Engineer: The site is a mostly helical surface where greasy side chains sit beside polar and acidic ones, so a binder must cover the first kind without stranding the second. The target is a probable molybdenum cofactor guanylyltransferase from Chloroflexota: MLSVAVQAGGQSTRMGENKALKPFLGNPLIQRVVTRLAPIADEILVTTNQPADFAFLGLPLFPDLKPGRGPLGGLYTALVSAQNPVVAVVACDMPFVNAELLEAAASLLVTEEADVVIAKTPEGFEPLHAVYRREACIQAIEAAIAQDQWRMVSWFPAVNVRVLTLDEVDRYDPARLAFWNVNTPEDFTEAEQRARLSE

The starting nanobody, numbered sequentially along its chain, is: QVQLQESGGGLEQPGGSLRLSCATSGVIISNYSTGWYRQAPGKQRELVATFSISGITGYADFVEGRFTISRDNAKNTVYLQMNGLRPEDTAVYYCHALRFNRREKRLDEYWGQGTQVTVSS

Analyst: All the structures and binding effects here come from computation, not measurement.

Engineer: How does the I53→M mutant compare with the starting design in predicted affinity?

Analyst: It falls far short. The binder's I53, in CDR2, only grazes target G58, and with methionine no reliable pose emerges. So light a contact does not explain so large a loss.

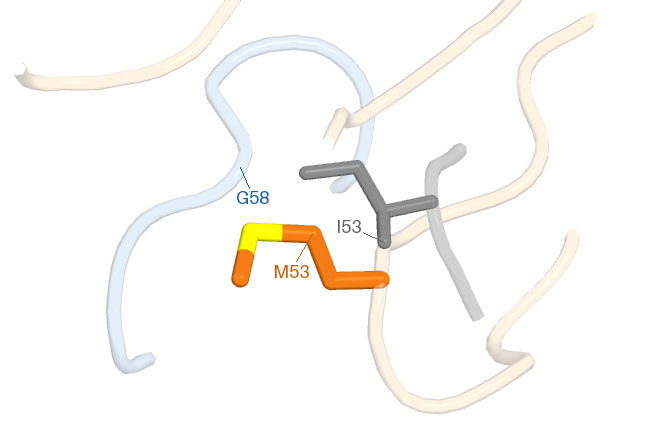
I53→M near target G58, with the old side chain gray, the new one orange and target residues blue. The close-ups each come from a single predicted structure, whose polar contacts are dashed; a bond that most other predictions lack is treated as absent in the text.

Engineer: How does S52→F change affinity?

Analyst: It probably lowers it sharply. This CDR2 serine rests against target A55, and the phenylalanine mutant has no dependable placement. I infer there is too little room for a ring.

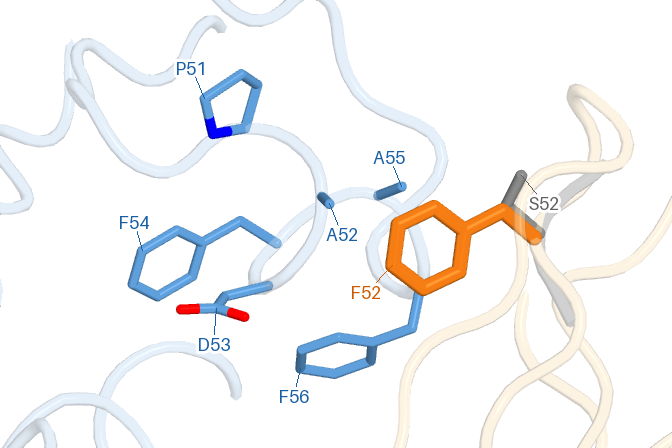
S52→F laid onto the earlier pose, beside target residues P51 through F56.

Engineer: Does L98→K strengthen or weaken the complex?

Analyst: It is predicted to weaken it greatly. L98, in CDR3, packs against target L57, while lysine leaves the docking uncertain. A charge is presumably a poor substitute in a leucine-to-leucine contact.

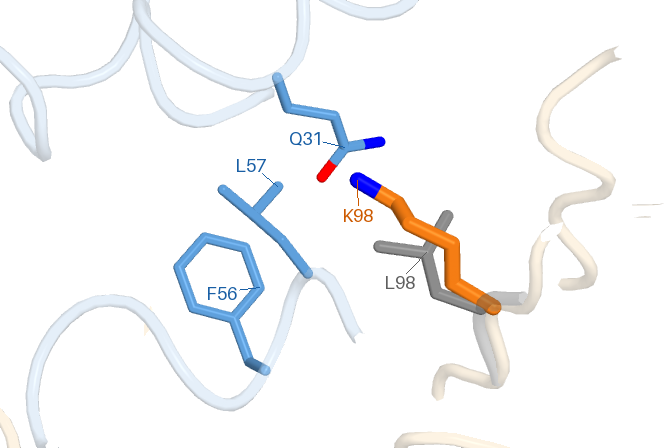
L98→K laid onto the earlier pose, with target Q31, F56 and L57.

Engineer: Characterise the effect of E109→N on binding.

Analyst: Very unfavourable in the prediction. E109, in CDR3, hydrogen-bonds to target Q31, and the mutant finds no convincing pose. Asparagine is shorter and neutral, so it may lack the reach or accepting strength for that bond.

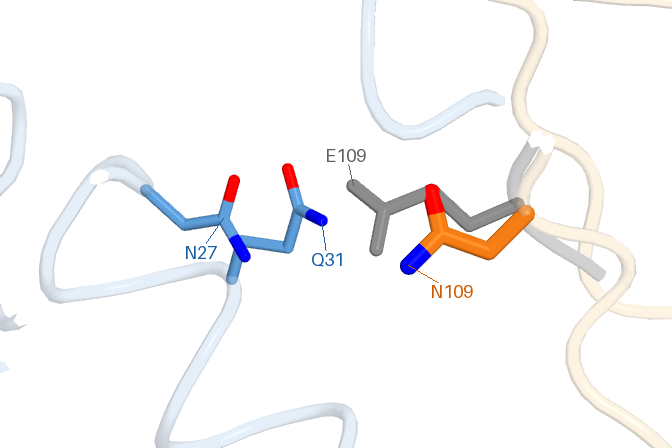
E109→N laid onto the earlier pose, with target N27 and Q31.

Engineer: How does N31→D compare with the running best, still the starting design?

Analyst: It is predicted to outperform it by a wide margin, and becomes the running best. Neither residue at this CDR1 position keeps steady contact with the target, but the binder's R102 gains a hydrogen bond to the backbone of target D42. The aspartate may act indirectly, by helping to position CDR3.

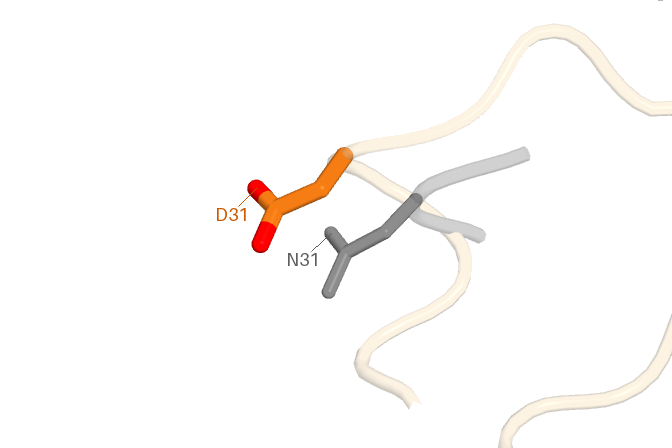
N31→D, with no target residue close enough to draw.

Engineer: What does T57→I do to affinity?

Analyst: It probably raises it, and the substitution joins N31→D in the running best. Threonine and isoleucine at this CDR2 position both just brush target A52, so the contacts leave the gain unexplained.

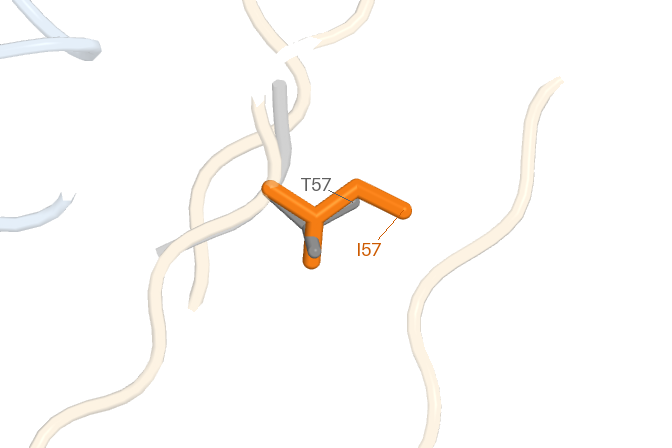
T57→I, with no target residue near enough to show.

Engineer: Does K105→I make the complex stronger or weaker?

Analyst: Much weaker, by prediction. K105, in CDR3, lies against target P39 and A41 and forms a salt bridge with target D42. Isoleucine yields no trustworthy pose, plausibly because it offers the hydrocarbon without the charge.

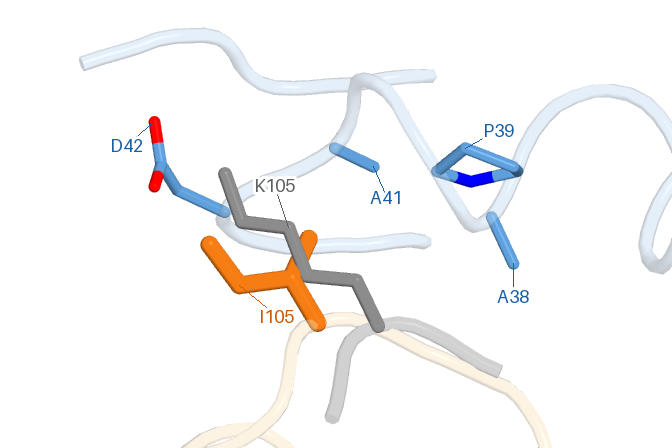
K105→I, with target A38, P39, A41 and D42.

Engineer: Characterise the effect of S52→E.

Analyst: Unfavourable: modelled binding suffers, though less than with phenylalanine. Glutamate still packs against target A55, as serine does, but gains no partner for its charge. Both results suggest that a small side chain fits best.

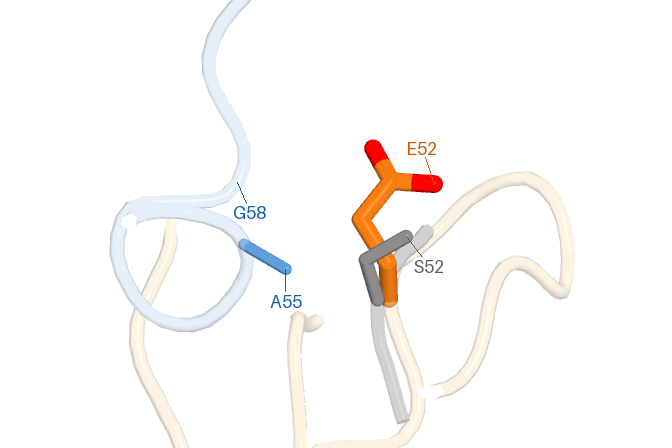
S52→E, with target A55 and G58.

Engineer: Where does K105→G stand against the running best?

Analyst: Far below it in predicted affinity. Glycine has no side chain to cover target P39 and A41 or pair with D42, and no credible pose results. Its flexibility may also loosen the loop.

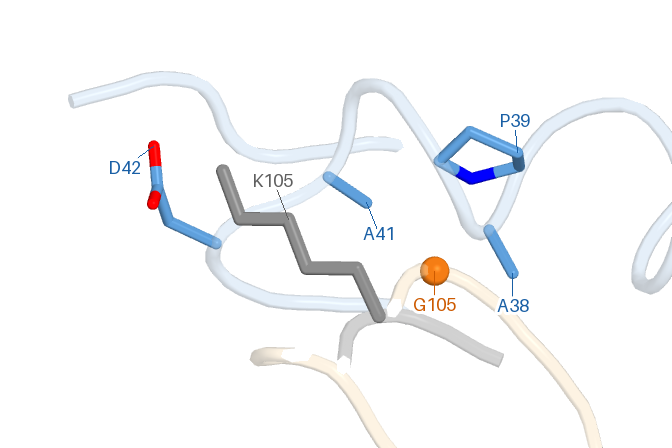
K105→G laid onto the earlier pose, with target A38, P39, A41 and D42.

Engineer: How does L98→F change affinity?

Analyst: It probably lowers it a great deal. In the running best, leucine touches both F56 and L57 of the target, whereas phenylalanine gives no settled pose. The ring is hydrophobic too, so shape seems to matter as well as greasiness.

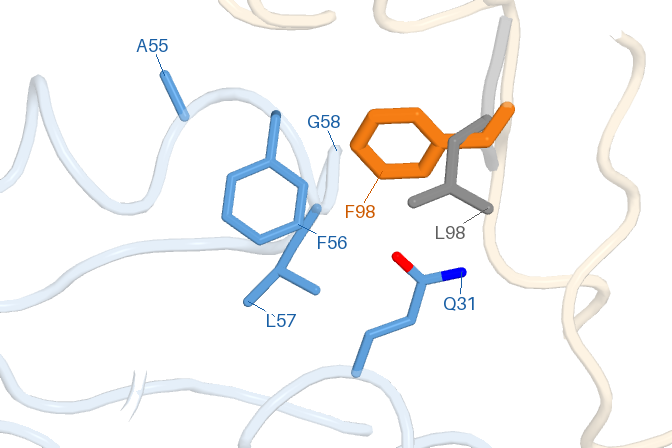
L98→F laid onto the earlier pose, with target Q31, F56 and L57 among its neighbours.

Engineer: Does E109→S strengthen or weaken the complex?

Analyst: It weakens the modelled complex substantially. The hydrogen bond to target Q31 dwindles to a glancing contact. As with asparagine, a shorter, neutral side chain seems unable to stand in for glutamate.

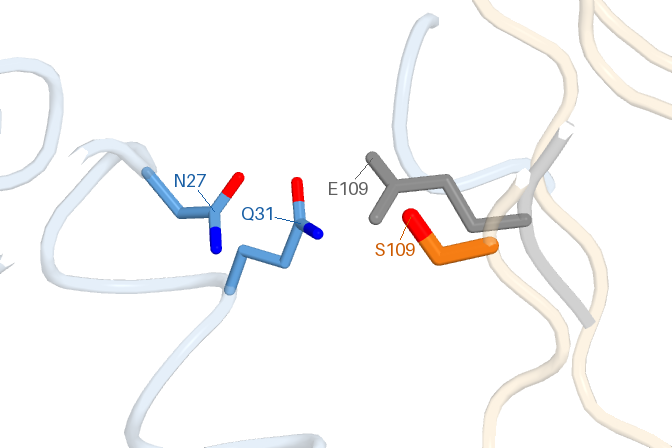
E109→S, with target N27 and Q31.

Engineer: Characterise the effect of L107→A.

Analyst: Strongly unfavourable for computed binding. This CDR3 leucine covers target V34 and T35, while alanine scarcely reaches T35 and A38. Other contacts shift: the binder's L98 picks up target Q31 but loses F56, and its F100 picks up V34. Target A55 loses its backbone hydrogen bond with binder S33 and its packing with binder T50. Leucine's bulk apparently helps seat the wider interface.

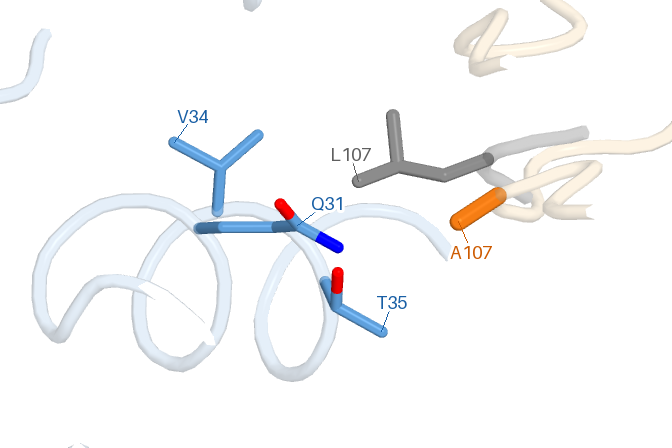
L107→A, with target Q31, V34 and T35.

Engineer: How does I53→P compare with the running best?

Analyst: It is expected to outperform it, and is kept alongside N31→D and T57→I. By this stage isoleucine packs against target G58, and proline does the same, so that contact does not explain the gain. Proline may steady the CDR2 turn in a way that flexible methionine cannot.

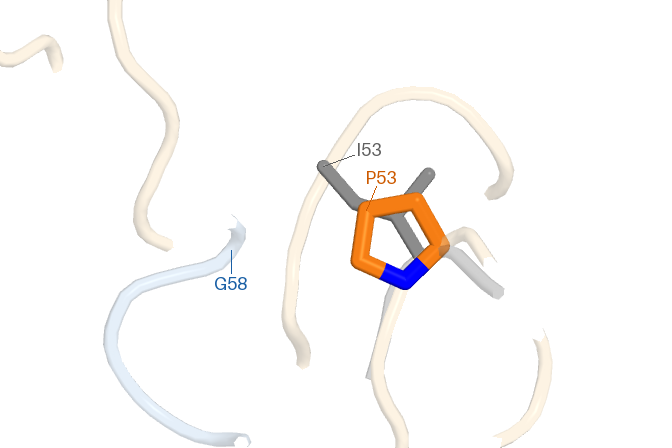
I53→P, with target G58.

Engineer: How does L98→Y change affinity?

Analyst: It probably reduces it severely. Leucine's fit against target F56 and L57 gives way to an uncertain pose. Together with lysine and phenylalanine, this points to a space suited to a compact aliphatic group.

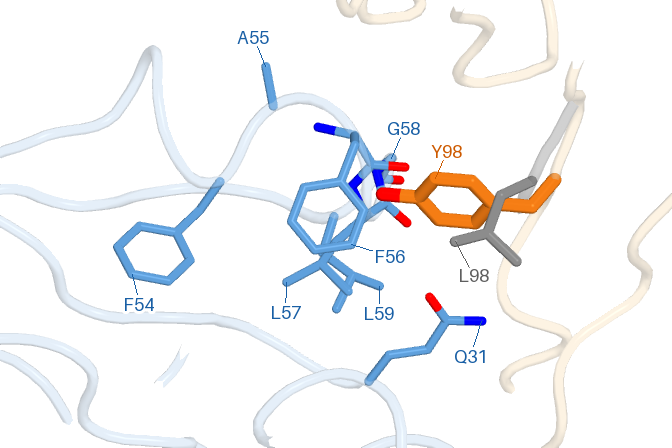
L98→Y laid onto the earlier pose, with target Q31 and F54 through L59.

Engineer: Does K105→Y strengthen or weaken the complex?

Analyst: The prediction is a much weaker complex. Tyrosine keeps the packing on target P39 and A41, and both touches and hydrogen-bonds to D42. But the salt bridge is gone, and binder I56 loses contact with target P51. Isoleucine, glycine and tyrosine all lack the positive charge, which is the likeliest common cause.

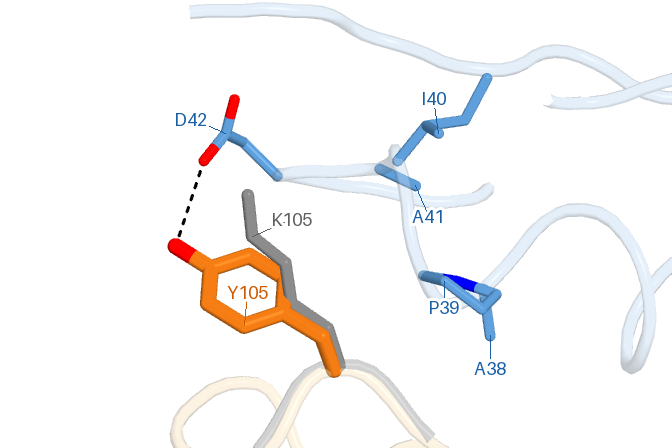
K105→Y, with target residues A38 through D42.

Engineer: Characterise the effect of S33→Q.

Analyst: Highly unfavourable, as modelled. This CDR1 serine hydrogen-bonds to the backbone of target A55 and F56 and nestles against F56. Glutamine produces no reliable pose. It can also form hydrogen bonds, but is probably too long for such a close approach.

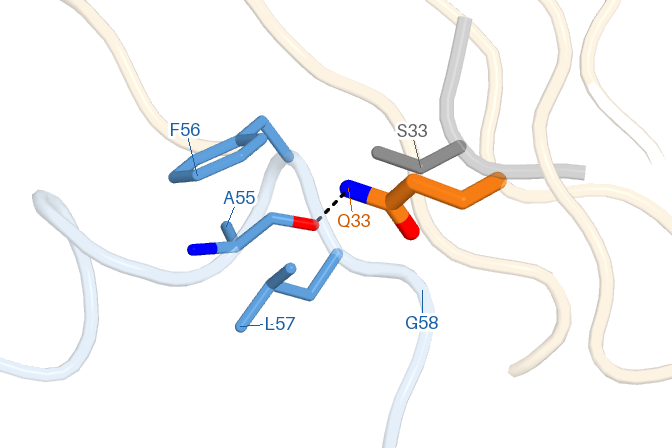
S33→Q, with target A55, F56, L57 and G58.

Engineer: Which design comes out best overall?

Analyst: The N31→D + T57→I + I53→P mutant, which has a confidently modelled interface and is predicted to bind far better than the start: QVQLQESGGGLEQPGGSLRLSCATSGVIISDYSTGWYRQAPGKQRELVATFSPSGIIGYADFVEGRFTISRDNAKNTVYLQMNGLRPEDTAVYYCHALRFNRREKRLDEYWGQGTQVTVSS

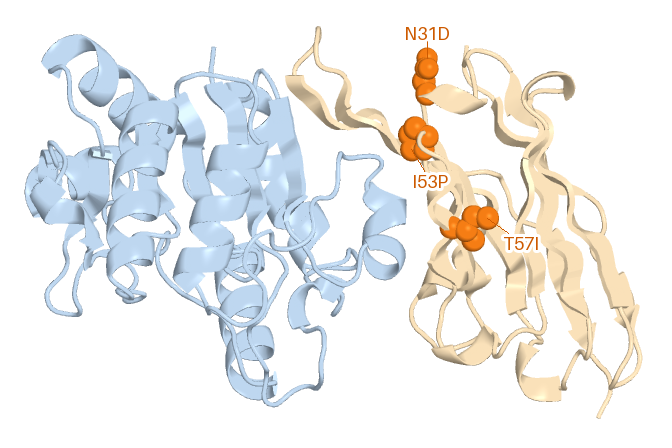
The final complex, with the target pale blue, the binder pale orange and the substituted side chains as orange spheres.

Engineer: What does this target want from a binder?

Analyst: The predictions favour aliphatic packing flanked by well-matched polar contacts. On the binder, that means leucine at 98 against target F56 and L57, and leucine at 107 over V34 and T35. It means lysine at 105 to pair with target D42, glutamate at 109 to reach Q31, and small serines at 33 and 52 beside A55 and F56. Binder F100 also packs against target A38, A41, I44 and L59, though no mutant tests it.

The gains come from the binder's periphery, with aspartate at 31, proline at 53 and isoleucine at 57, perhaps through loop shape. The predictions argue against rings or lysine at 98, larger residues at 33 or 52, methionine at 53, shrinking 107, and removing the charge at 105 or 109.